The target is the cell filamentation protein Fic from an unclassified Fibrobacter, possibly a single domain of it.

Target sequence: MNTTDKKGEIVIYVSDDGSSHLEVKLENETLWLTQKAMAELFEVGVPAISKHLKNIFEEGELEEYNLDAIISVGYRINSSRATQFRKWASQILKEYIVKGFALDDKHRRYS

Starting nanobody, numbered sequentially along the chain: QVQLQESGGGLVQAGGSLRLSCAASGNTSSINSMGWYRQAPGKEREFVAAISRSGISAYADSVKGRFTISRDNAKNTVYLQMNSLKPEDTAVYYCASTKGEYWGQGTQVTVSS

Backbone model:
């Protein structure tokens, strides 16, 4: 699925016990999940995710939610899983930031 | 459009410290990550450090532990605290946005032995 130079790429999150695998979208220097993916991550039904999103945000439902929203919901539902995901996300985003500052771009510079 | 302006460069003895600043102006809401590159005479420009709008930072191995990048989003300013400076740190330091979209003019840092 992924190539190393694309901004909108998919990374795989695997829970510490290996039981959960989630496709996480990396775009605009943050991570994105659907409500369904959050439900899987935090081991609840989608209605519980939707309820917490409505309590935290006044806006209508979105197709995807960024890392801040994911963690805000997660700490209210399953703080252990939210902590796990946040630690993984921080490392992924650090690697992404470094990649965005690599000067090995499309035009030749190392001749 | 965004303008980046570096300041804080100068001459310092080895072992000394210097703090660089990079002030962003213009349409700064479009800027996510900012960071620093450096270029020594006769060498290619190299990455030094970067920090995201949310405060996630990353460093080149050669400066890790000695340099600290920080950000004041209210002032749209990024700082590079450089400690334990070595002659090898002598370079022009450039502030830049991610992917090189915007660049400053550069500020000279010279570390004397």
């Amino acid at each position: 699925m992924n190539t190393t130079d694309k901004k909108g790429e998919i990374v795989i999150y695997v829970s510490d016990d290996g039981s959960s695998h989630l496709e996480v979208k990396l775009e605009n220097e943050t991570l994105w999940l659907t409500q369904k993916a959050m439900a899987e991550l935090f081991e609840v039904g989608v209605p519980a995710i939707s309820k917490h999103l409505k309590n935290i945000f006044e806006e209508g439902e979105l197709e995807e939610y960024n890392l801040d929203a994911i963690i805000s919901v997660g700490y209210r539902i399953n703080s252990s899983r939210a902590t796990q995901f946040r630690k993984w996300a921080s490392q992924i985003l650090k690697e992404y930031i470094v990649k965005g500052f690599a000067l090995d771009d499309k035009h030749r510079r190392y001749s | 459009q965004v303008q980046l302006q570096e300041s804080g460069g100068g001459l310092v003895q080895a072992g000394g410290s210097l703090r660089l600043s990079c002030a962003a102006s213009g349409n700064t809401s479009s800027i996510n990550s900012m960071g620093w590159y450096r270029q020594a005479p006769g060498k290619e420009r190299e990455f030094v450090a970067a920090i995201s709008r949310s405060g996630i930072s990353a460093y080149a191995d050669s400066v890790k532990g000695r340099f600290t990048i920080s950000r004041d989003n209210a002032k749209n300013t990024v700082y590079l605290q450089m400690n334990s400076l070595k002659p090898e740190d002598t370079a022009v330091y450039y502030c830049a946005s991610t992917k090189g979209e915007y660049w400053g003019q550069g500020t000279q840092v010279t570390v004397s032995s």

All structures and binding effects described here were predicted by computer, not measured.

## Candidate 1: S52L+S97I

With S52L+S97I, the nanobody ranked about level with the starting design, which remained the reference. In CDR2, Ser52 had rested against the target's Ile97, and the longer leucine also reached Glu29 and Leu93. In CDR3, Ser97 had grazed the target's Phe101, while isoleucine found no lasting partner. Smaller gains and losses appeared elsewhere, including the loss of a backbone hydrogen bond from binder Lys99 to target Gly100, and they may have cancelled out.

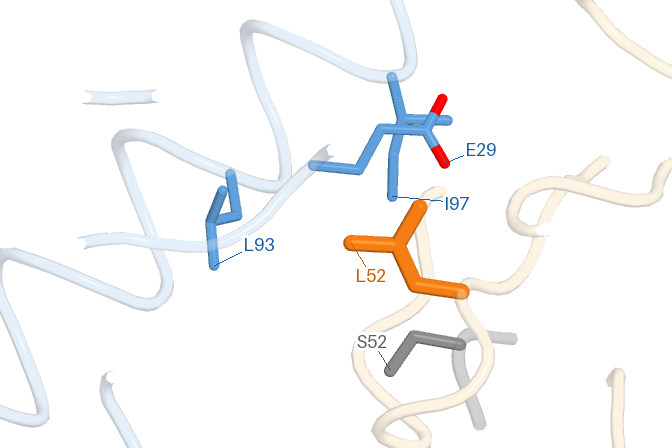
S52L beside target Glu29, Leu93 and Ile97, with the old side chain in gray, the new one in orange and target residues in blue. In every panel, a dashed line is a polar contact in that particular model; the description keeps to bonds found in a majority of the models.

## Candidate 2: S97I+T98S

Pairing S97I with T98S also left the ranking essentially unchanged, and neither change was kept. Thr98 in CDR3 had leaned on the target's Phe101, and serine lacks its methyl group. The candidate's placement was too uncertain to show what that loss did.

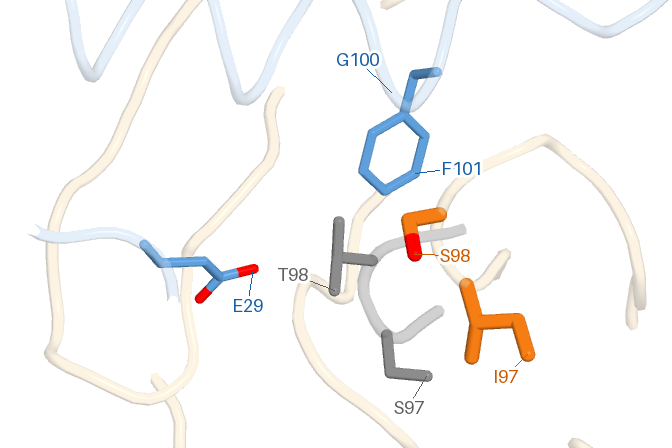
T98S and S97I with target Glu29, Gly100 and Phe101.

## Candidate 3: M34Y+A96P

M34Y+A96P came out behind in the prediction. Met34 in CDR1 and Ala96 at the base of CDR3 had both brushed the target's Phe101, and the candidate gave no reliable binding geometry. Both sit in strands of the nanobody fold, where a bulky ring or a proline could be disruptive.

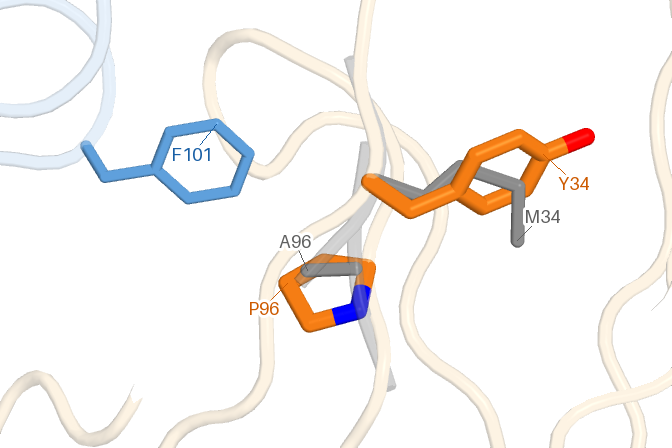
M34Y and A96P laid onto the reference pose, with target Phe101.

## Candidate 4: A58L+K99R

The model judged A58L+K99R less likely to bind. Ala58 in CDR2 had lain at the edge of the target's Lys94 and Val98, while binder Lys99 had bonded to target Gly100 through its backbone. Arginine preserves the positive charge and leucine might have been crowded, but without a dependable pose neither change could be blamed.

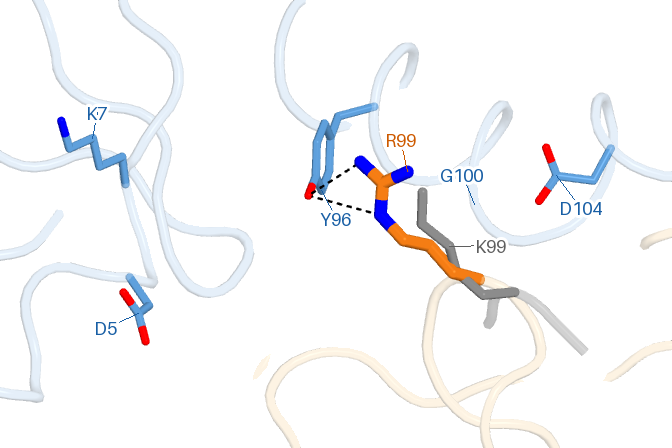
K99R with target Asp5, Lys7, Tyr96, Gly100 and Asp104.

## Candidate 5: S33R+G35H

S33R+G35H ranked worse than the reference. Ser33 in CDR1 had hydrogen-bonded to the target's Glu29 through both backbone and side chain, and it touched Phe101. Gly35 lay just within reach of the same ring. The new contacts were uncertain, though a histidine in place of glycine may have taken space that Phe101 needed.

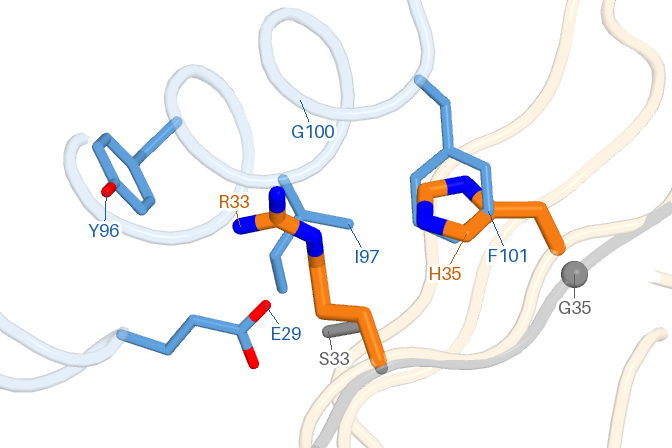
S33R and G35H laid onto the reference pose, with target Glu29, Tyr96, Ile97, Gly100 and Phe101.

## Candidate 6: S33I+A58Q

The prediction put S33I+A58Q behind as well. Isoleucine has no hydroxyl to continue Ser33's side-chain bond to target Glu29, and glutamine placed a longer, polar group near target Val98. Either could have hurt, and no clear pose emerged to separate them.

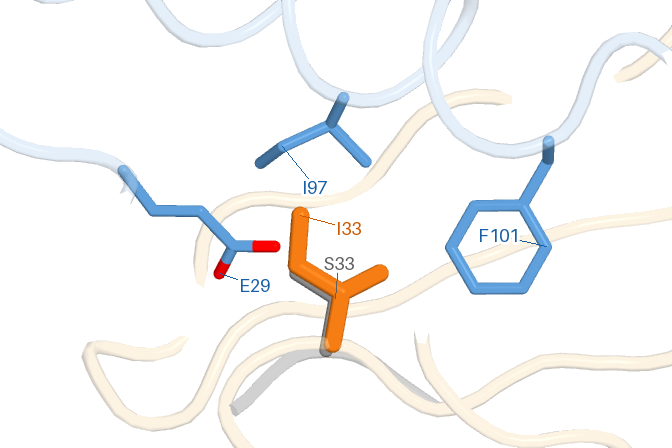
S33I laid onto the reference pose, with target Glu29, Ile97 and Phe101.

## Candidate 7: G35Q

On its own, G35Q ranked worse. The variant could not be placed with confidence, but both replacements of Gly35 had added bulk next to the target's Phe101, and both had fallen behind. Glycine probably helped by leaving room for the ring.

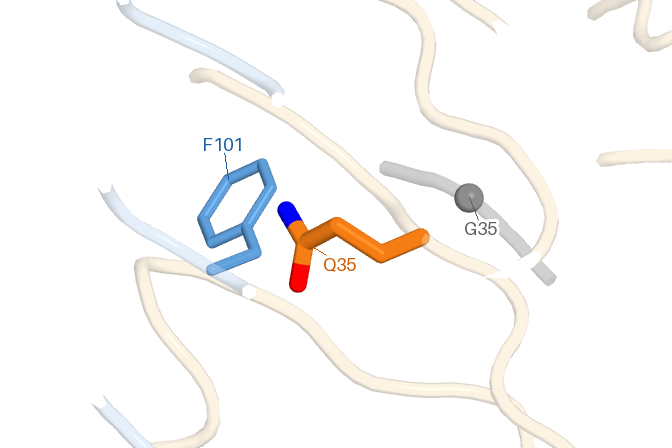
G35Q beside target Phe101.

## Candidate 8: Y59T+K99Q

Y59T+K99Q came out ahead in the prediction and became the reference. Neither tyrosine nor threonine at CDR2 position 59 held a consistent contact with the target. Gln99 kept the backbone hydrogen bond to target Gly100 that lysine had made. The contacts therefore did not explain the gain.

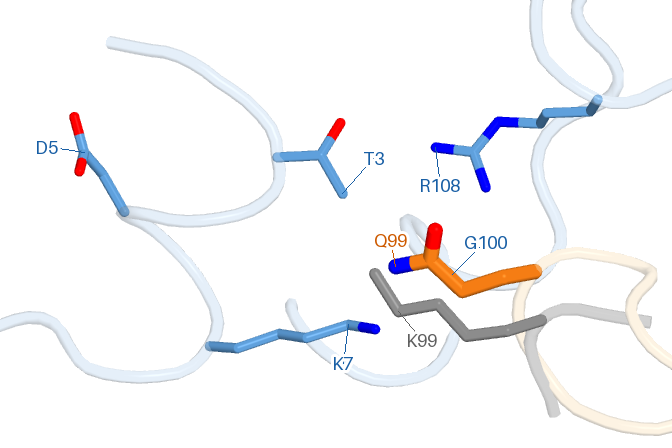
K99Q with target Thr3, Asp5, Lys7, Gly100 and Arg108.

## Candidate 9: N32D+I56V

By the model, N32D+I56V was far less likely to bind. Asn32 in CDR1 had sat against the target's Glu29, so aspartate risked bringing like charges together. Ile56 in CDR2 had covered Leu93, Lys94 and Ile97 on the target's helix, and valine offers less hydrophobic surface. Both explanations were plausible, but the pose was too uncertain to confirm either.

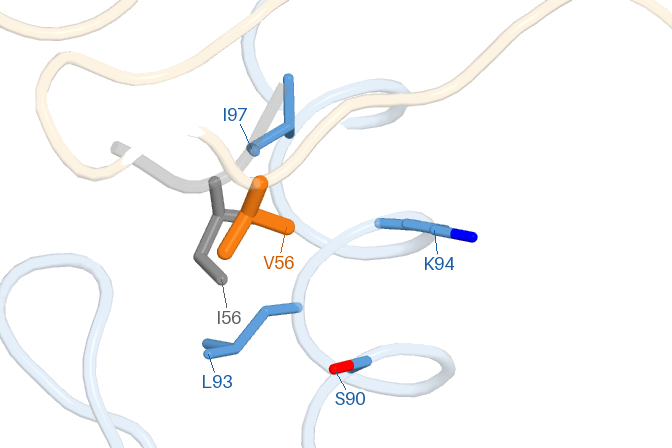
I56V with target Ser90, Leu93, Lys94 and Ile97.

## Candidate 10: S33N+S52I

S33N+S52I ranked below the reference, with no trustworthy arrangement of the two chains. Asparagine may not have reproduced Ser33's bonding to target Glu29. Isoleucine, branched close to the backbone, may have fitted against target Ile97 less easily than serine or leucine had.

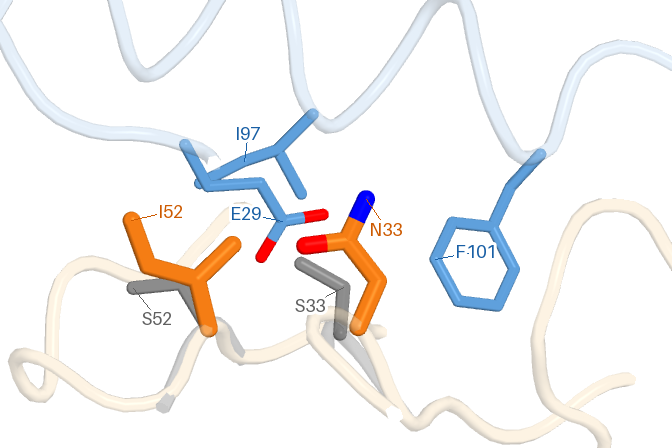
S33N and S52I laid onto the reference pose, with target Glu29, Ile97 and Phe101.

## Candidate 11: T98D+Q99K

T98D+Q99K ranked better and was carried forward, returning lysine to position 99. The nanobody shifted on the target. Asp98 only skimmed target Gly100 and Phe101, where threonine had pressed against the ring. Binder Lys99 now lay against Gly100, hydrogen-bonded to the backbone of the target's own Lys99, and paired backbone to backbone with Phe101.

Framework Tyr37 gained a hydrogen bond to the backbone of target Leu103. The bonds to target Glu29 passed from Ser33 to the binder's Asn32 and Ser52. The benefit may have come from this whole rearrangement, which could not be assigned to one change.

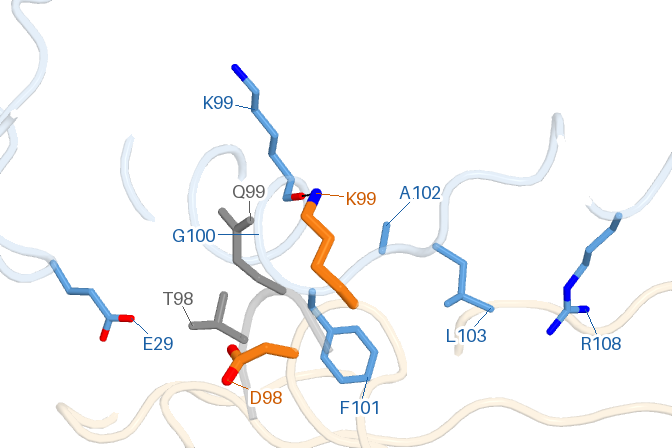
Q99K and T98D with target Glu29, Lys99, Gly100, Phe101, Ala102, Leu103 and Arg108.

## Candidate 12: M34Q

The single change M34Q fell far behind in the prediction and left the pose unresolved. Met34 had made only glancing contact with target Phe101, too little to explain so large a drop. This side chain usually points into a nanobody's core, so a polar replacement may have unsettled the support for CDR1.

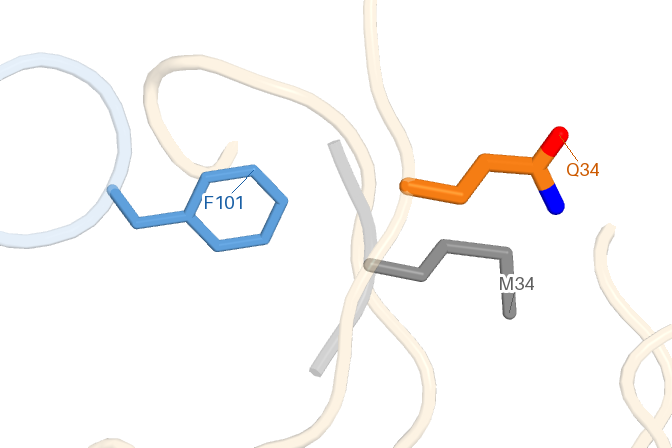
M34Q beside target Phe101.

## Candidate 13: A96T

A96T was less likely to bind, by the model. In the shifted pose, Ala96 sat directly against the target's Phe101. Threonine's hydroxyl and branch near the backbone may have suited that nonpolar spot poorly, although its own contacts could not be established.

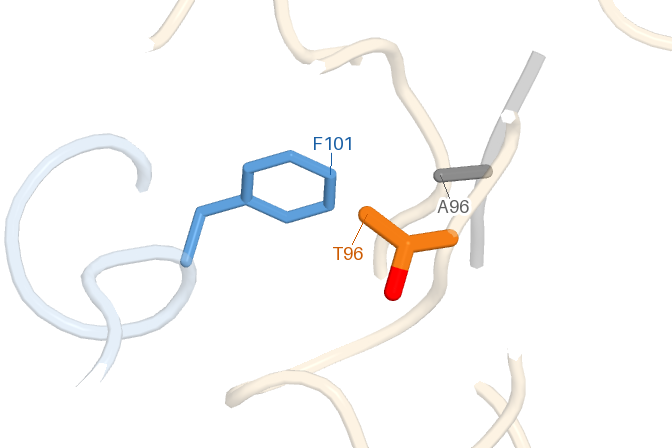
A96T beside target Phe101.

## Candidate 14: M34I+T59Y

M34I+T59Y ranked far worse and produced no convincing pose. Thr59 had had no stable partner on the target, and tyrosine simply restored the starting residue. Isoleucine kept position 34 hydrophobic but changed its shape. That could matter in a tight core, though the two effects were not separated.

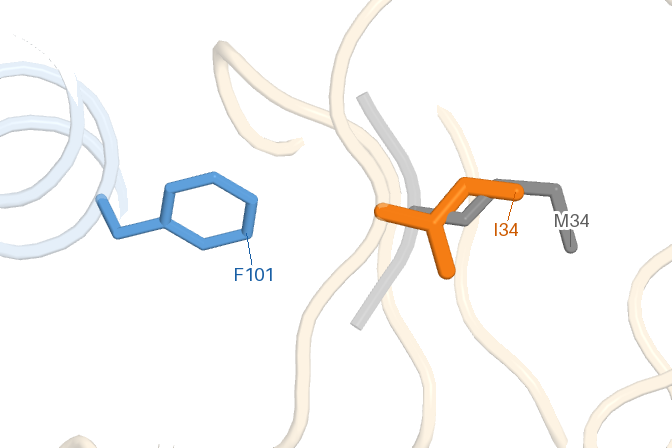
M34I beside target Phe101.

## Candidate 15: K99V

Changing the binder with K99V made it far less likely to bind in the model. Lysine had engaged the target from Lys99 through Phe101, at the end of the helix. Valine's placement was uncertain, but a short, branched side chain cannot offer the reach or hydrogen bonding of lysine or glutamine.

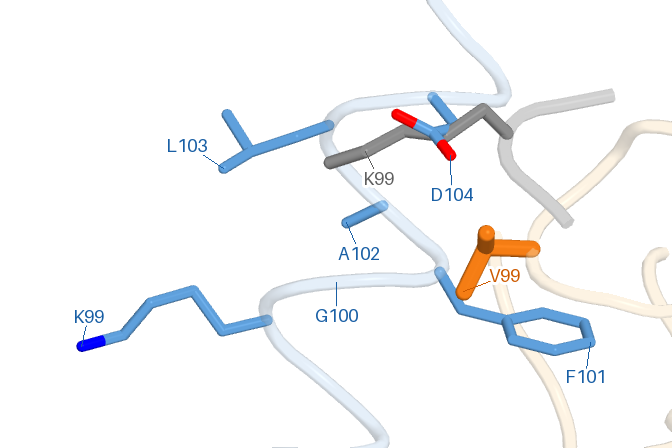
K99V with target Lys99, Gly100, Phe101, Ala102, Leu103 and Asp104.

## Candidate 16: S33R+A96M

S33R+A96M came out ahead and replaced the reference. Ser33 had by now been touching only the target's Phe101, whereas arginine stretched across Ile97, Gly100 and Phe101. Met96 kept alanine's contact with Phe101 and extended it to Leu103, which framework Arg45 also touched.

Both long, flexible side chains seemed to wrap the target's hydrophobic patch more fully, with arginine contributing packing and no salt bridge. S33R had ranked worse in candidate 5, but there it came with G35H, and Ser33 still had bonds to target Glu29 to lose.

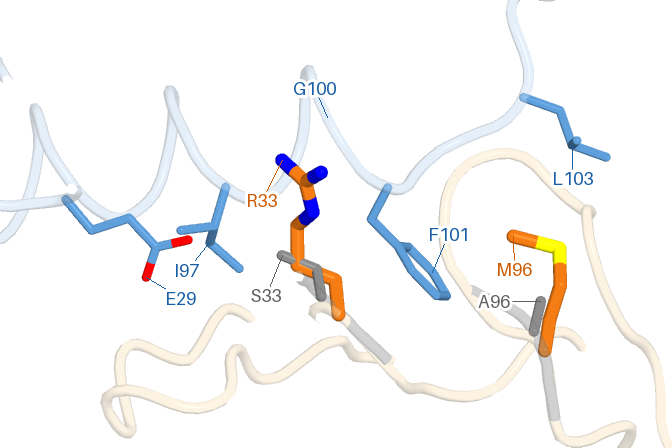
S33R and A96M with target Glu29, Ile97, Gly100, Phe101 and Leu103.

## Candidate 17: M34Y+D98S

The prediction placed M34Y+D98S far behind. Both original residues had been only lightly involved with the target, Met34 near Phe101 and Asp98 near Gly100 and Phe101, and no firm pose remained. Every candidate that replaced Met34 had ranked worse, which cast suspicion on the tyrosine without clearing the serine.

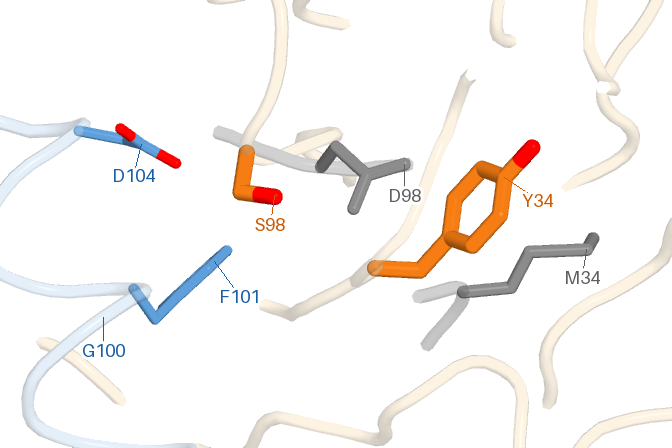
D98S and M34Y with target Gly100, Phe101 and Asp104.

## Candidate 18: S52G

S52G ranked better and became the new reference. Glycine gave up serine's hydrogen bond to target Glu29 and only grazed Glu29 and Ile97. Binder Asn32 lost its bond to Glu29 too, and Arg45 lost touch with target Leu103.

In exchange, the backbones of binder Arg53 and Ser54 both hydrogen-bonded to Glu29, and Ser54 settled against it. Removing the side chain probably gave the glutamate room to nestle into the CDR2 loop.

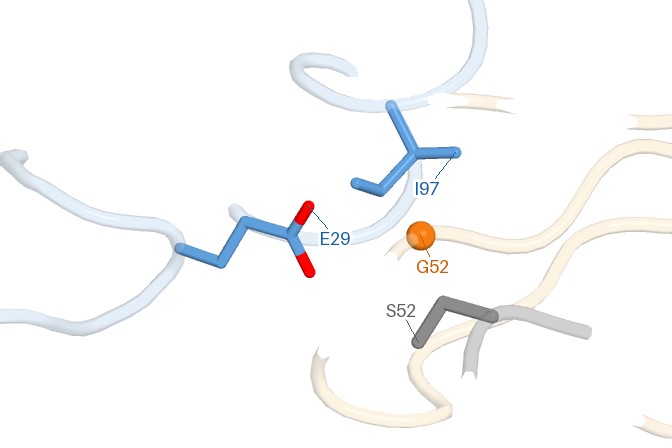
S52G with target Glu29 and Ile97.

## Candidate 19: G52K+S54A

G52K+S54A came out far behind in the prediction and was not kept. Lysine might seem a natural partner for target Glu29, but it probably filled the space glycine had opened. Alanine also removed the Ser54 hydroxyl that bonded to the glutamate. With no credible pose, the share of each change stayed unknown.

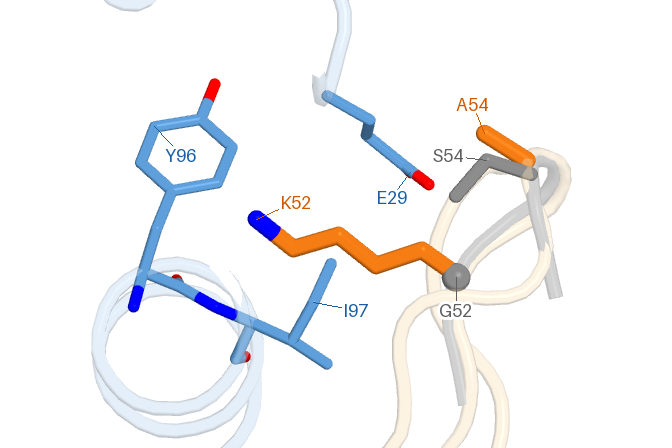
S54A and G52K laid onto the reference pose, with target Glu29, Tyr96 and Ile97.

## The resulting design

Candidate 18 was the best overall. It carried S33R+S52G+Y59T+A96M+T98D and ranked far better than the start, with moderate confidence in its predicted interface.

Final sequence: QVQLQESGGGLVQAGGSLRLSCAASGNTSSINRMGWYRQAPGKEREFVAAIGRSGISATADSVKGRFTISRDNAKNTVYLQMNSLKPEDTAVYYCMSDKGEYWGQGTQVTVSS

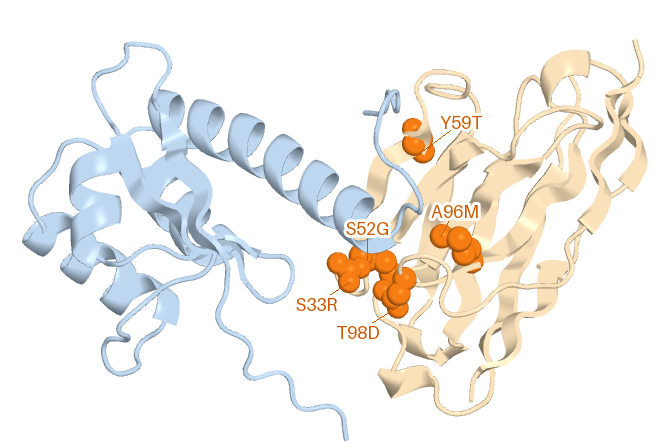
The whole final complex, with the target in pale blue, the binder in pale orange and side chains that differ from the start as orange spheres.

## What the predictions favored for this target

The interface centered on the target's Phe101 and neighboring Leu103. The binder surrounded Phe101 with Arg33, Tyr37, Phe47, Ala50 and Met96, and covered Leu103 with Tyr37, Met96 and Trp103. The predictions favored aromatic framework residues here, long flexible side chains at 33 and 96 as a pair, and glycine at 35.

Around that center, binder Ile56 supplied hydrophobic cover for target Leu93, Lys94 and Ile97, and binder Lys99 bonded to the target backbone where the helix ended. Target Glu29 was best served by glycine at 52, the backbones of 53 and 54, and the Ser54 hydroxyl. Binder Ala58, Thr59, Asp61 and Lys64 also met the target's tail from Arg109 to Ser111, though no single change tested those contacts.

Single changes argued against glutamine at 34 or 35, threonine at 96 and valine at 99. Paired changes suggested, less firmly, keeping Met34 and Ile56, avoiding an acid at 32 next to target Glu29, and leaving open the CDR2 pocket that received that glutamate.